# Antibody mutations against a bacterial four-helix bundle protein

The target was a bacterial four-helix bundle protein: MRLALDIYKTTTTFPETERYGLTSQLRRAAVSVPSNIAEGHARDSAGDLARFCNISLGSLAEVETQLLLARELGYAERADAEKLLDQADQVGRMLRGLIRSTKRPPTNP

The starting antibody Fv, numbered sequentially along each chain, was: VH: EVQLVQSGAEVKKPGASVKVSCKASGYTLTSHFIHWVRQAPGQGLEWIGYISPKLGVATYARKFQGRVTMTADTSTSTVYMELSSLRSEDTAVYYCARPLRIDDRRFAYWGQGTLVTVSS VL: DVQVTQSPSSLSASVGDRVTITCRSSQSLLSIFGKNLLSWYLHKPGKAPQLLIYEASNRASGVPDRFSGSGSGTDFTLTISSLQPEDFATYYCQQGLYRPLTFGQGTKVEIK

Backbone model:
Amino acid sequence: MRLALDIYKTTTTFPETERYGLTSQLRRAAVSVPSNIAEGHARDSAGDLARFCNISLGSLAEVETQLLLARELGYAERADAEKLLDQADQVGRMLRGLIRSTKRPPTNP
Amino acid sequence: EVQLVQSGAEVKKPGASVKVSCKASGYTLTSHFIHWVRQAPGQGLEWIGYISPKLGVATYARKFQGRVTMTADTSTSTVYMELSSLRSEDTAVYYCARPLRIDDRRFAYWGQGTLVTVSS
Amino acid sequence: DVQVTQSPSSLSASVGDRVTITCRSSQSLLSIFGKNLLSWYLHKPGKAPQLLIYEASNRASGVPDRFSGSGSGTDFTLTISSLQPEDFATYYCQQGLYRPLTFGQGTKVEIK
């Protein structure tokens, strides 16, 4: 949730010409990360949790790519963009750890 | 010993175009953005936009969109700004500026300025 | 557009005087991760602008100790603690957070 909020605040500094382009796409991808984690948790199944965490990792990769582009184009202040990328990396490590934990007891026949 | 050296003063008629050069030395052109700022007589400073010489991509203030083009020639370490459809209000000293850090917005190095005069 | 407004527009002062210039922004200049993206420049006729202060309070390299910056969010101040003959110039604040980048209208500091 924190990553998505920080992206919403930072994208207010993007050029107006990107309102329906990069700004919209980045915000949409950022929201998908926590939404899919919540969906996976609500399904009360280790297999479903792992599946929705993997969907979240796909959205996170989109976020990271679009943040890198925004940095290279100078859309956001560079230190802010770099801190957002670090937050995204931390979320990615958490998601991969969570996926690993779901595979130990119930997913191995 | 970062230096930005601009082309000389220009006199133009309304409706013409002007192309100002900014030659960089003392660093690698592609490592930093180049911004353009102007000052009309008796007025303050006005930001025009910037170019990423690495990517060849520019961003312009809305006021100048459609009339300004920024380009970079990395082989000569030179950035250009071309302003078209000139009006008397475009009479100003035009500066190129390099940020303190790679793409930040704190202009530590400035060219000497290029006076562009638009008169009938 | 984010407006930055300086006060006063001009002032007269003597060598040795303490000078204070204010800059007010129509929106907060504090970035999400805590930087105030406000800079101060000195500009003399016939010369390029000179960066004095960046990030509200950091002196640029080679800028004398008599120059200091303060403030946060929307309200910022440049202080010259003891005015020197070379300090008679026009001073500009500049916001760097929002597009387009904008400068204040300037404050001309003149000899009394």

All structures and effects on binding described here were computed, not measured.

## Trial 1: heavy-chain Y50L / light-chain S31H

Heavy-chain Y50 hydrogen-bonded to the backbone of target L73 and G74, and light-chain S31 to target D80. With both replaced, the modelled interface deteriorated sharply. No reliable pose emerged, so lost hydrogen bonds were only a possible cause. The starting design was retained.

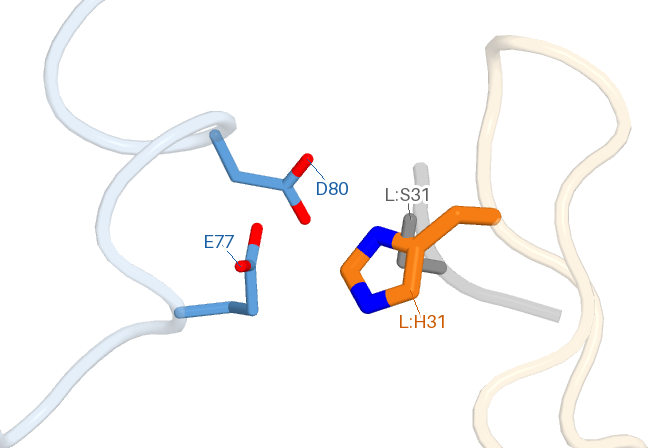
Light-chain S31H, overlaid on the earlier pose near target E77 and D80, with the old side chain gray, the new one orange and target residues blue. Throughout, dashed lines are the polar contacts of just the one model drawn; the description keeps to bonds found in a majority of the models.

## Trial 2: light-chain F33Y/L97Y

Light-chain F33 lay against target D80, K83, L84 and Q87, and light-chain L97 against target T13. The modelled interface improved, and both mutations were kept.

Y33 now contacted target E77, A79 and D80, while Y97 reached target K9, T13 and E77. Target D80 gained hydrogen bonds from Y97 and the backbone of light-chain I32 and Y33. This network probably helped, although neither mutation was tested alone.

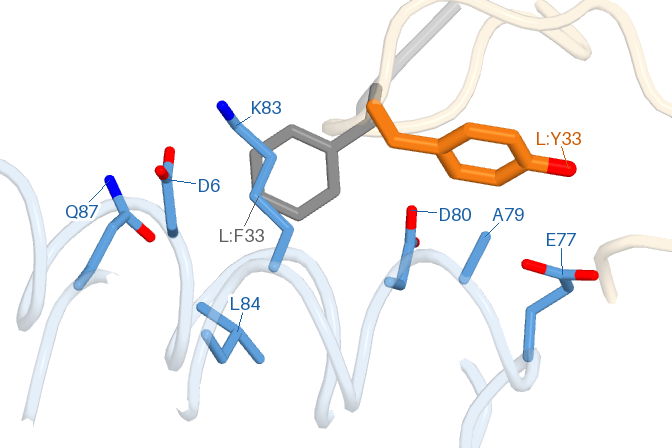
Light-chain F33Y among target E77, A79, D80, K83, L84 and Q87.

## Trial 3: light-chain S31K

Lysine replaced the serine that hydrogen-bonded to target D80. Relative to the best design so far, the modelled interface deteriorated, so serine stayed.

K31 formed a salt bridge with target E77, but the bonds to D80 from serine and from the backbone of light-chain I32 and Y33 disappeared. A small hydroxyl-bearing residue apparently suited this site better than a long, complementary charge.

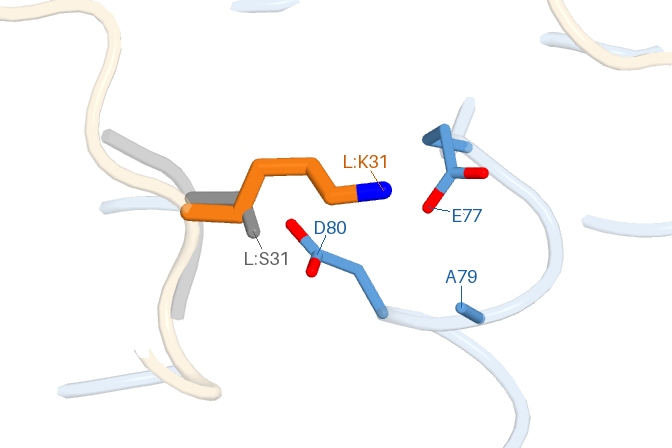
Light-chain S31K beside target E77, A79 and D80.

## Trial 4: heavy-chain R106Y / light-chain Y33S

Heavy-chain R106 had no persistent contact at this stage, while light-chain Y33 touched target E77, A79 and D80. The pair improved the modelled interface and was carried forward.

S33 kept the backbone bond to target D80 and added one from its side chain. Heavy-chain R105 gained packing against target E77, as did light-chain K35 against target A79. The extra bond offered a plausible explanation, although Y106, itself without lasting contacts, may have contributed indirectly.

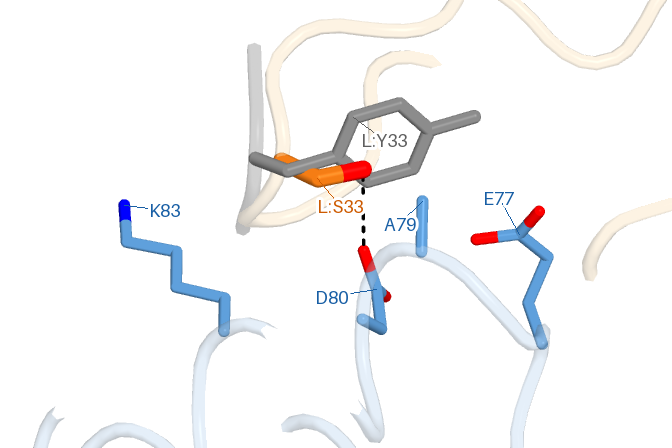
Light-chain Y33S near target E77, A79, D80 and K83.

## Trial 5: heavy-chain I102L / light-chain L37A

Heavy-chain I102 only grazed target R78, and light-chain L37 rested against target E77. The modelled interface deteriorated, and neither mutation was kept.

L102 packed against R78, but the short A37 no longer reached E77. Heavy-chain D104 sat close to that like-charged glutamate, and light-chain I32 lost its bond to target D80. These costs seemingly outweighed the added packing.

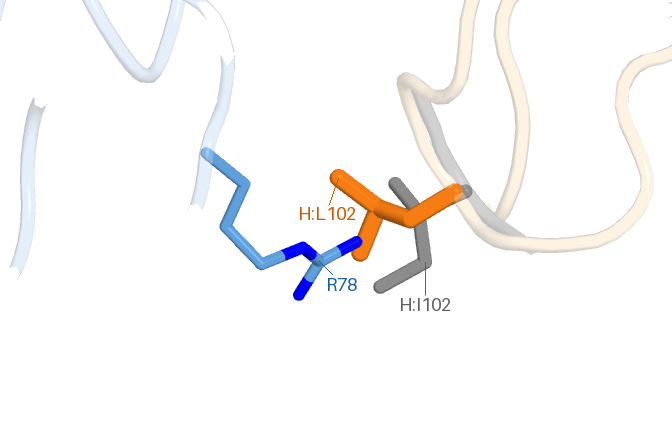
Heavy-chain I102L beside target R78.

## Trial 6: heavy-chain L55Y / light-chain S33L

Heavy-chain L55 touched target E72, while light-chain S33 hydrogen-bonded to target D80. A large deterioration of the modelled interface followed, and the pair was dropped.

Y55 hydrogen-bonded to E72, but heavy-chain K54 lost its salt bridge there. L33 kept the backbone bond to D80 yet lacked serine's hydroxyl. Either polar loss could have mattered.

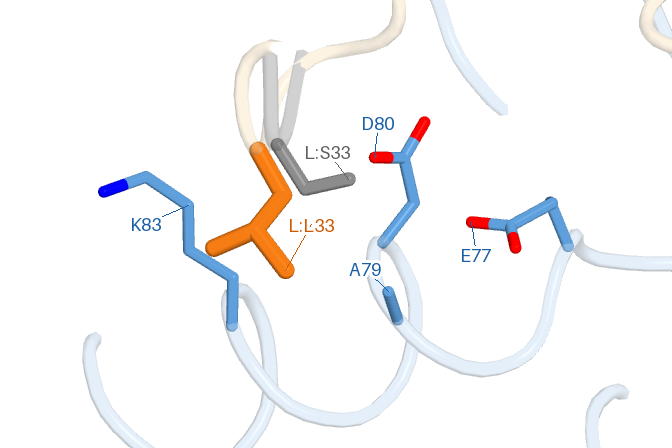
Light-chain S33L near target E77, A79, D80 and K83.

## Trial 7: heavy-chain Y50W / light-chain Y98L

Heavy-chain Y50 bonded to the backbone of target L73 and G74, and light-chain Y98 contacted target T13. These mutations made the modelled interface deteriorate, so both tyrosines remained.

W50 still touched G74, and L98 still touched T13, but the Y50 hydrogen bonds vanished. Heavy-chain D104 and light-chain E55 also approached target E77, suggesting charge repulsion as a further cost.

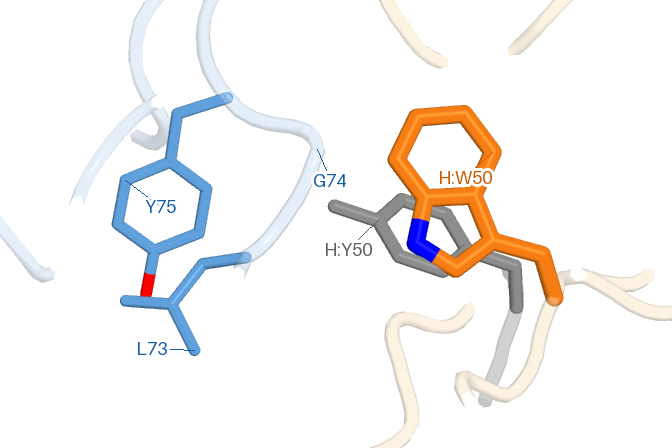
Heavy-chain Y50W beside target L73, G74 and Y75.

## Trial 8: light-chain K35I/R99G

Light-chain K35 touched target A79. Light-chain R99 packed against target F14 and P15 and bonded to the target backbone at T13 and G74. The modelled interface deteriorated, leaving the best design so far unchanged.

I35 merely brushed A79, and G99 made only a backbone bond to T13. Removing the side chain that covered F14 and P15 was a likely contributor.

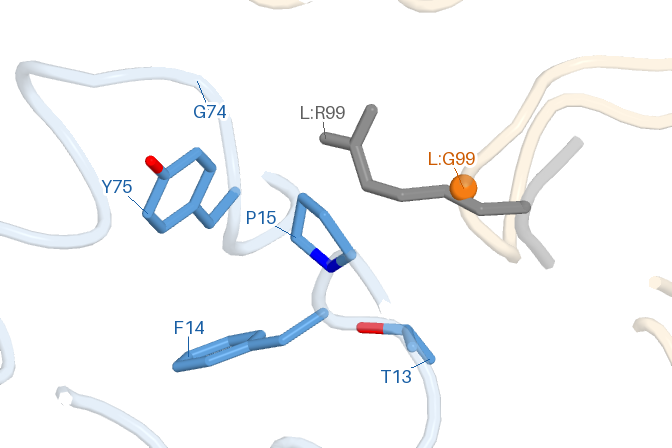
Light-chain R99G near target T13, F14, P15, G74 and Y75.

## Trial 9: heavy-chain R105K / light-chain I32E

Heavy-chain R105 bonded to the backbone of target G74 and Y75. Light-chain I32 nestled among target D6, K9, D80, K83 and L84. Here the modelled interface deteriorated greatly, and the variant was discarded.

The antibody could not be placed with confidence. Glutamate may have been repelled by the aspartates, and lysine may have failed to reproduce arginine's hydrogen bonds.

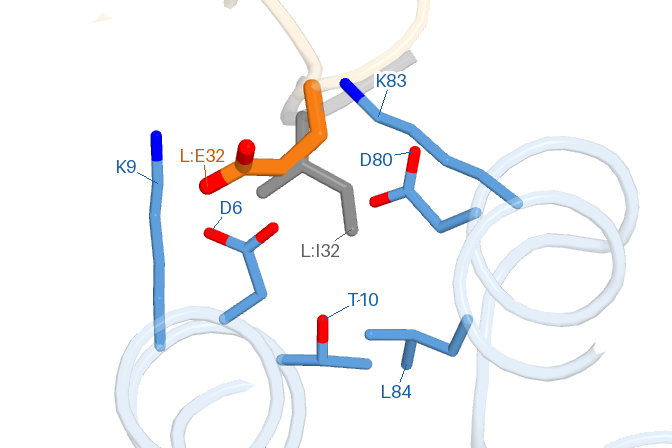
Light-chain I32E, overlaid on the earlier pose near target D6, K9, D80, K83 and L84.

## Trial 10: light-chain R99W

Light-chain R99 spanned target T13, F14, P15 and G74. With tryptophan in its place, the modelled interface improved, giving a new best design so far.

W99 packed against target F14, P15, G74 and Y75 and bonded to the target backbone at T13, G74 and Y75. Its broad ring probably bridged the two target loops well enough to offset the contacts that heavy-chain Y50 lost with G74.

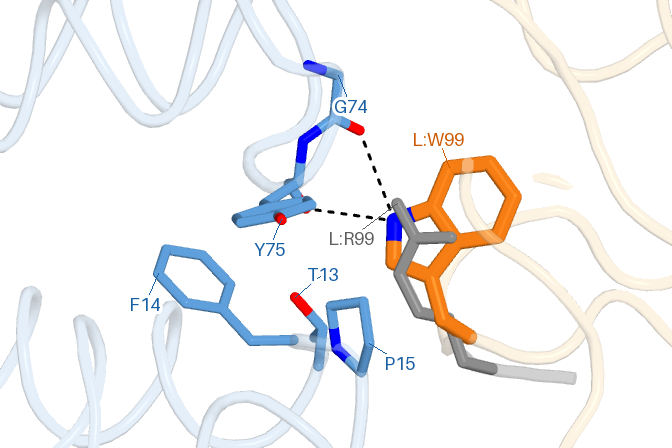
Light-chain R99W near target T13, F14, P15, G74 and Y75.

## Trial 11: heavy-chain F33T/R105V

Heavy-chain F33 covered target L73 and G74, while heavy-chain R105 engaged target G74, Y75 and E77. The modelled interface deteriorated markedly, and both mutations were rejected.

Neither smaller residue maintained contact, and light-chain bonds to target D80 and G74 were also lost. Both replacements were probably too short to reach the target loop.

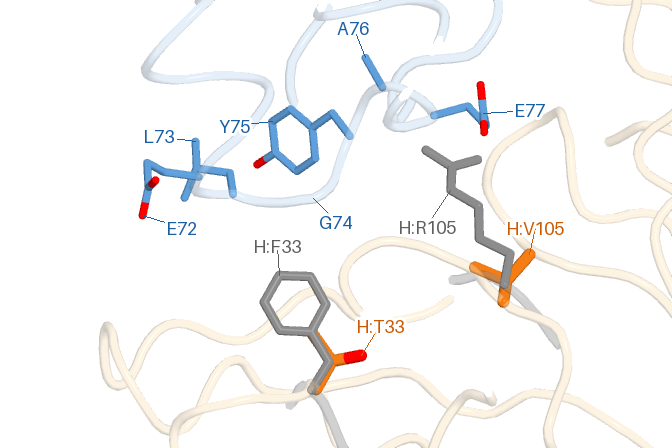
Heavy-chain F33T/R105V beside target residues E72 through E77.

## Trial 12: heavy-chain R105L / light-chain I32D

Heavy-chain R105 bonded to target G74 and Y75, and light-chain I32 packed against target D6, K9, D80 and L84. Replacing them caused the modelled interface to deteriorate severely, so both stayed.

No dependable pose was available to explain this. As in trial 9, an acid near target aspartates and the loss of arginine's bonds were plausible but inseparable causes.

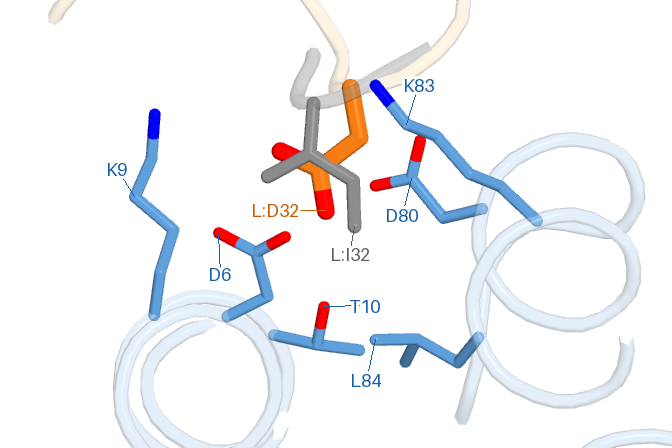
Light-chain I32D, overlaid on the earlier pose near target D6, K9, D80, K83 and L84.

## Trial 13: light-chain L30E/S31Y

Light-chain L30 made marginal contact with target K9, and light-chain S31 bonded to target D80. The modelled interface deteriorated steeply, and the pair was set aside.

E30 found no stable partner, Y31 touched D80 without hydrogen-bonding, and light-chain I32 lost contact with K9. The result again suggested that position 31 tolerated bulk poorly.

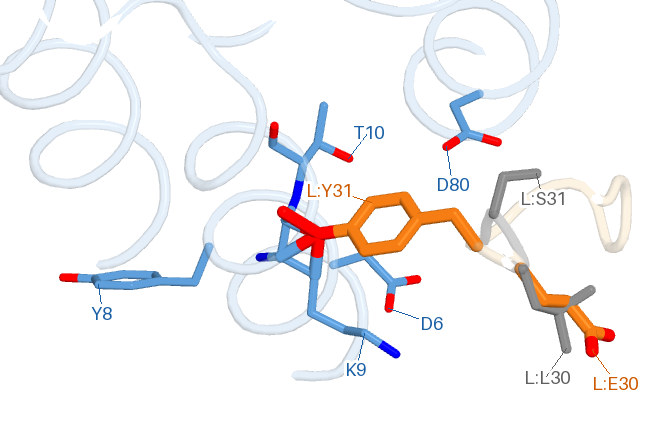
Light-chain L30E/S31Y near target D6, Y8, K9, T10 and D80.

## Trial 14: heavy-chain F33I / light-chain I32T

Heavy-chain F33 lay against target L73 and G74, and light-chain I32 against target D6, K9, D80 and L84. The modelled interface deteriorated, and neither mutation was adopted.

Heavy-chain I33 made no lasting contact, and heavy-chain V57 left L73. T32 gained a hydrogen bond to target T10 but lost K9 and L84. The new bond apparently did not repay the lost packing.

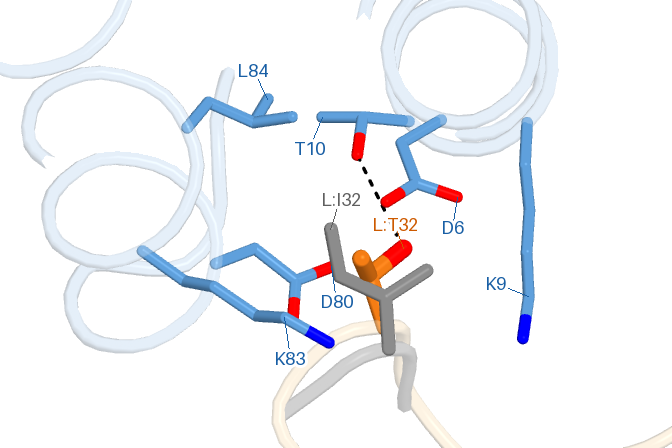
Light-chain I32T among target D6, K9, T10, D80, K83 and L84.

## Heavy-chain R106Y / light-chain F33S/L97Y/R99W

The best design overall came from trial 10. Its modelled interface, predicted with moderate confidence, had improved greatly over the start.

Its sequence was: VH: EVQLVQSGAEVKKPGASVKVSCKASGYTLTSHFIHWVRQAPGQGLEWIGYISPKLGVATYARKFQGRVTMTADTSTSTVYMELSSLRSEDTAVYYCARPLRIDDRYFAYWGQGTLVTVSS VL: DVQVTQSPSSLSASVGDRVTITCRSSQSLLSISGKNLLSWYLHKPGKAPQLLIYEASNRASGVPDRFSGSGSGTDFTLTISSLQPEDFATYYCQQGYYWPLTFGQGTKVEIK

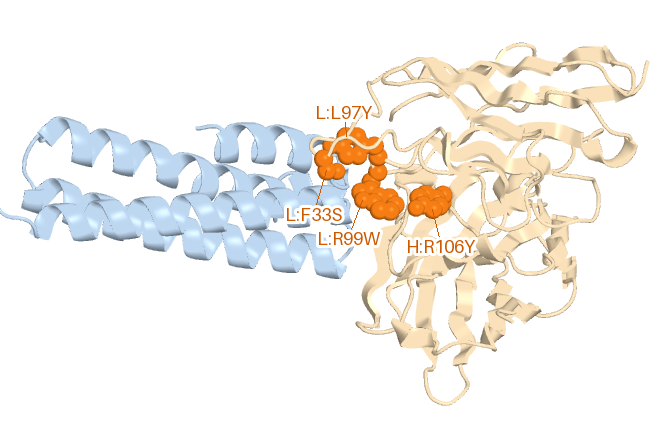
The final complex, with the target pale blue, the antibody pale orange and side chains differing from the start as orange spheres.

The predictions favored hydrogen-bond donors around target D80: small serines at light-chain 31 and 33 and tyrosine at light-chain 97, with nonpolar light-chain I32 packed alongside. Around target L73 to Y75, they favored aromatic packing from heavy-chain F33, bonds to the target backbone from heavy-chain Y50 and R105, and light-chain W99 reaching across to target F14 and P15. Salt bridges joined heavy-chain K54 and D103 to target E72 and R78, respectively.

They disfavored bulk at light-chain 31, acids at light-chain 32 and shorter side chains at heavy-chain 33 and 105, although only light-chain S31K and R99W were tested alone. A new contact seldom helped the modelled interface when it came at the expense of the hydrogen bonds around target D80.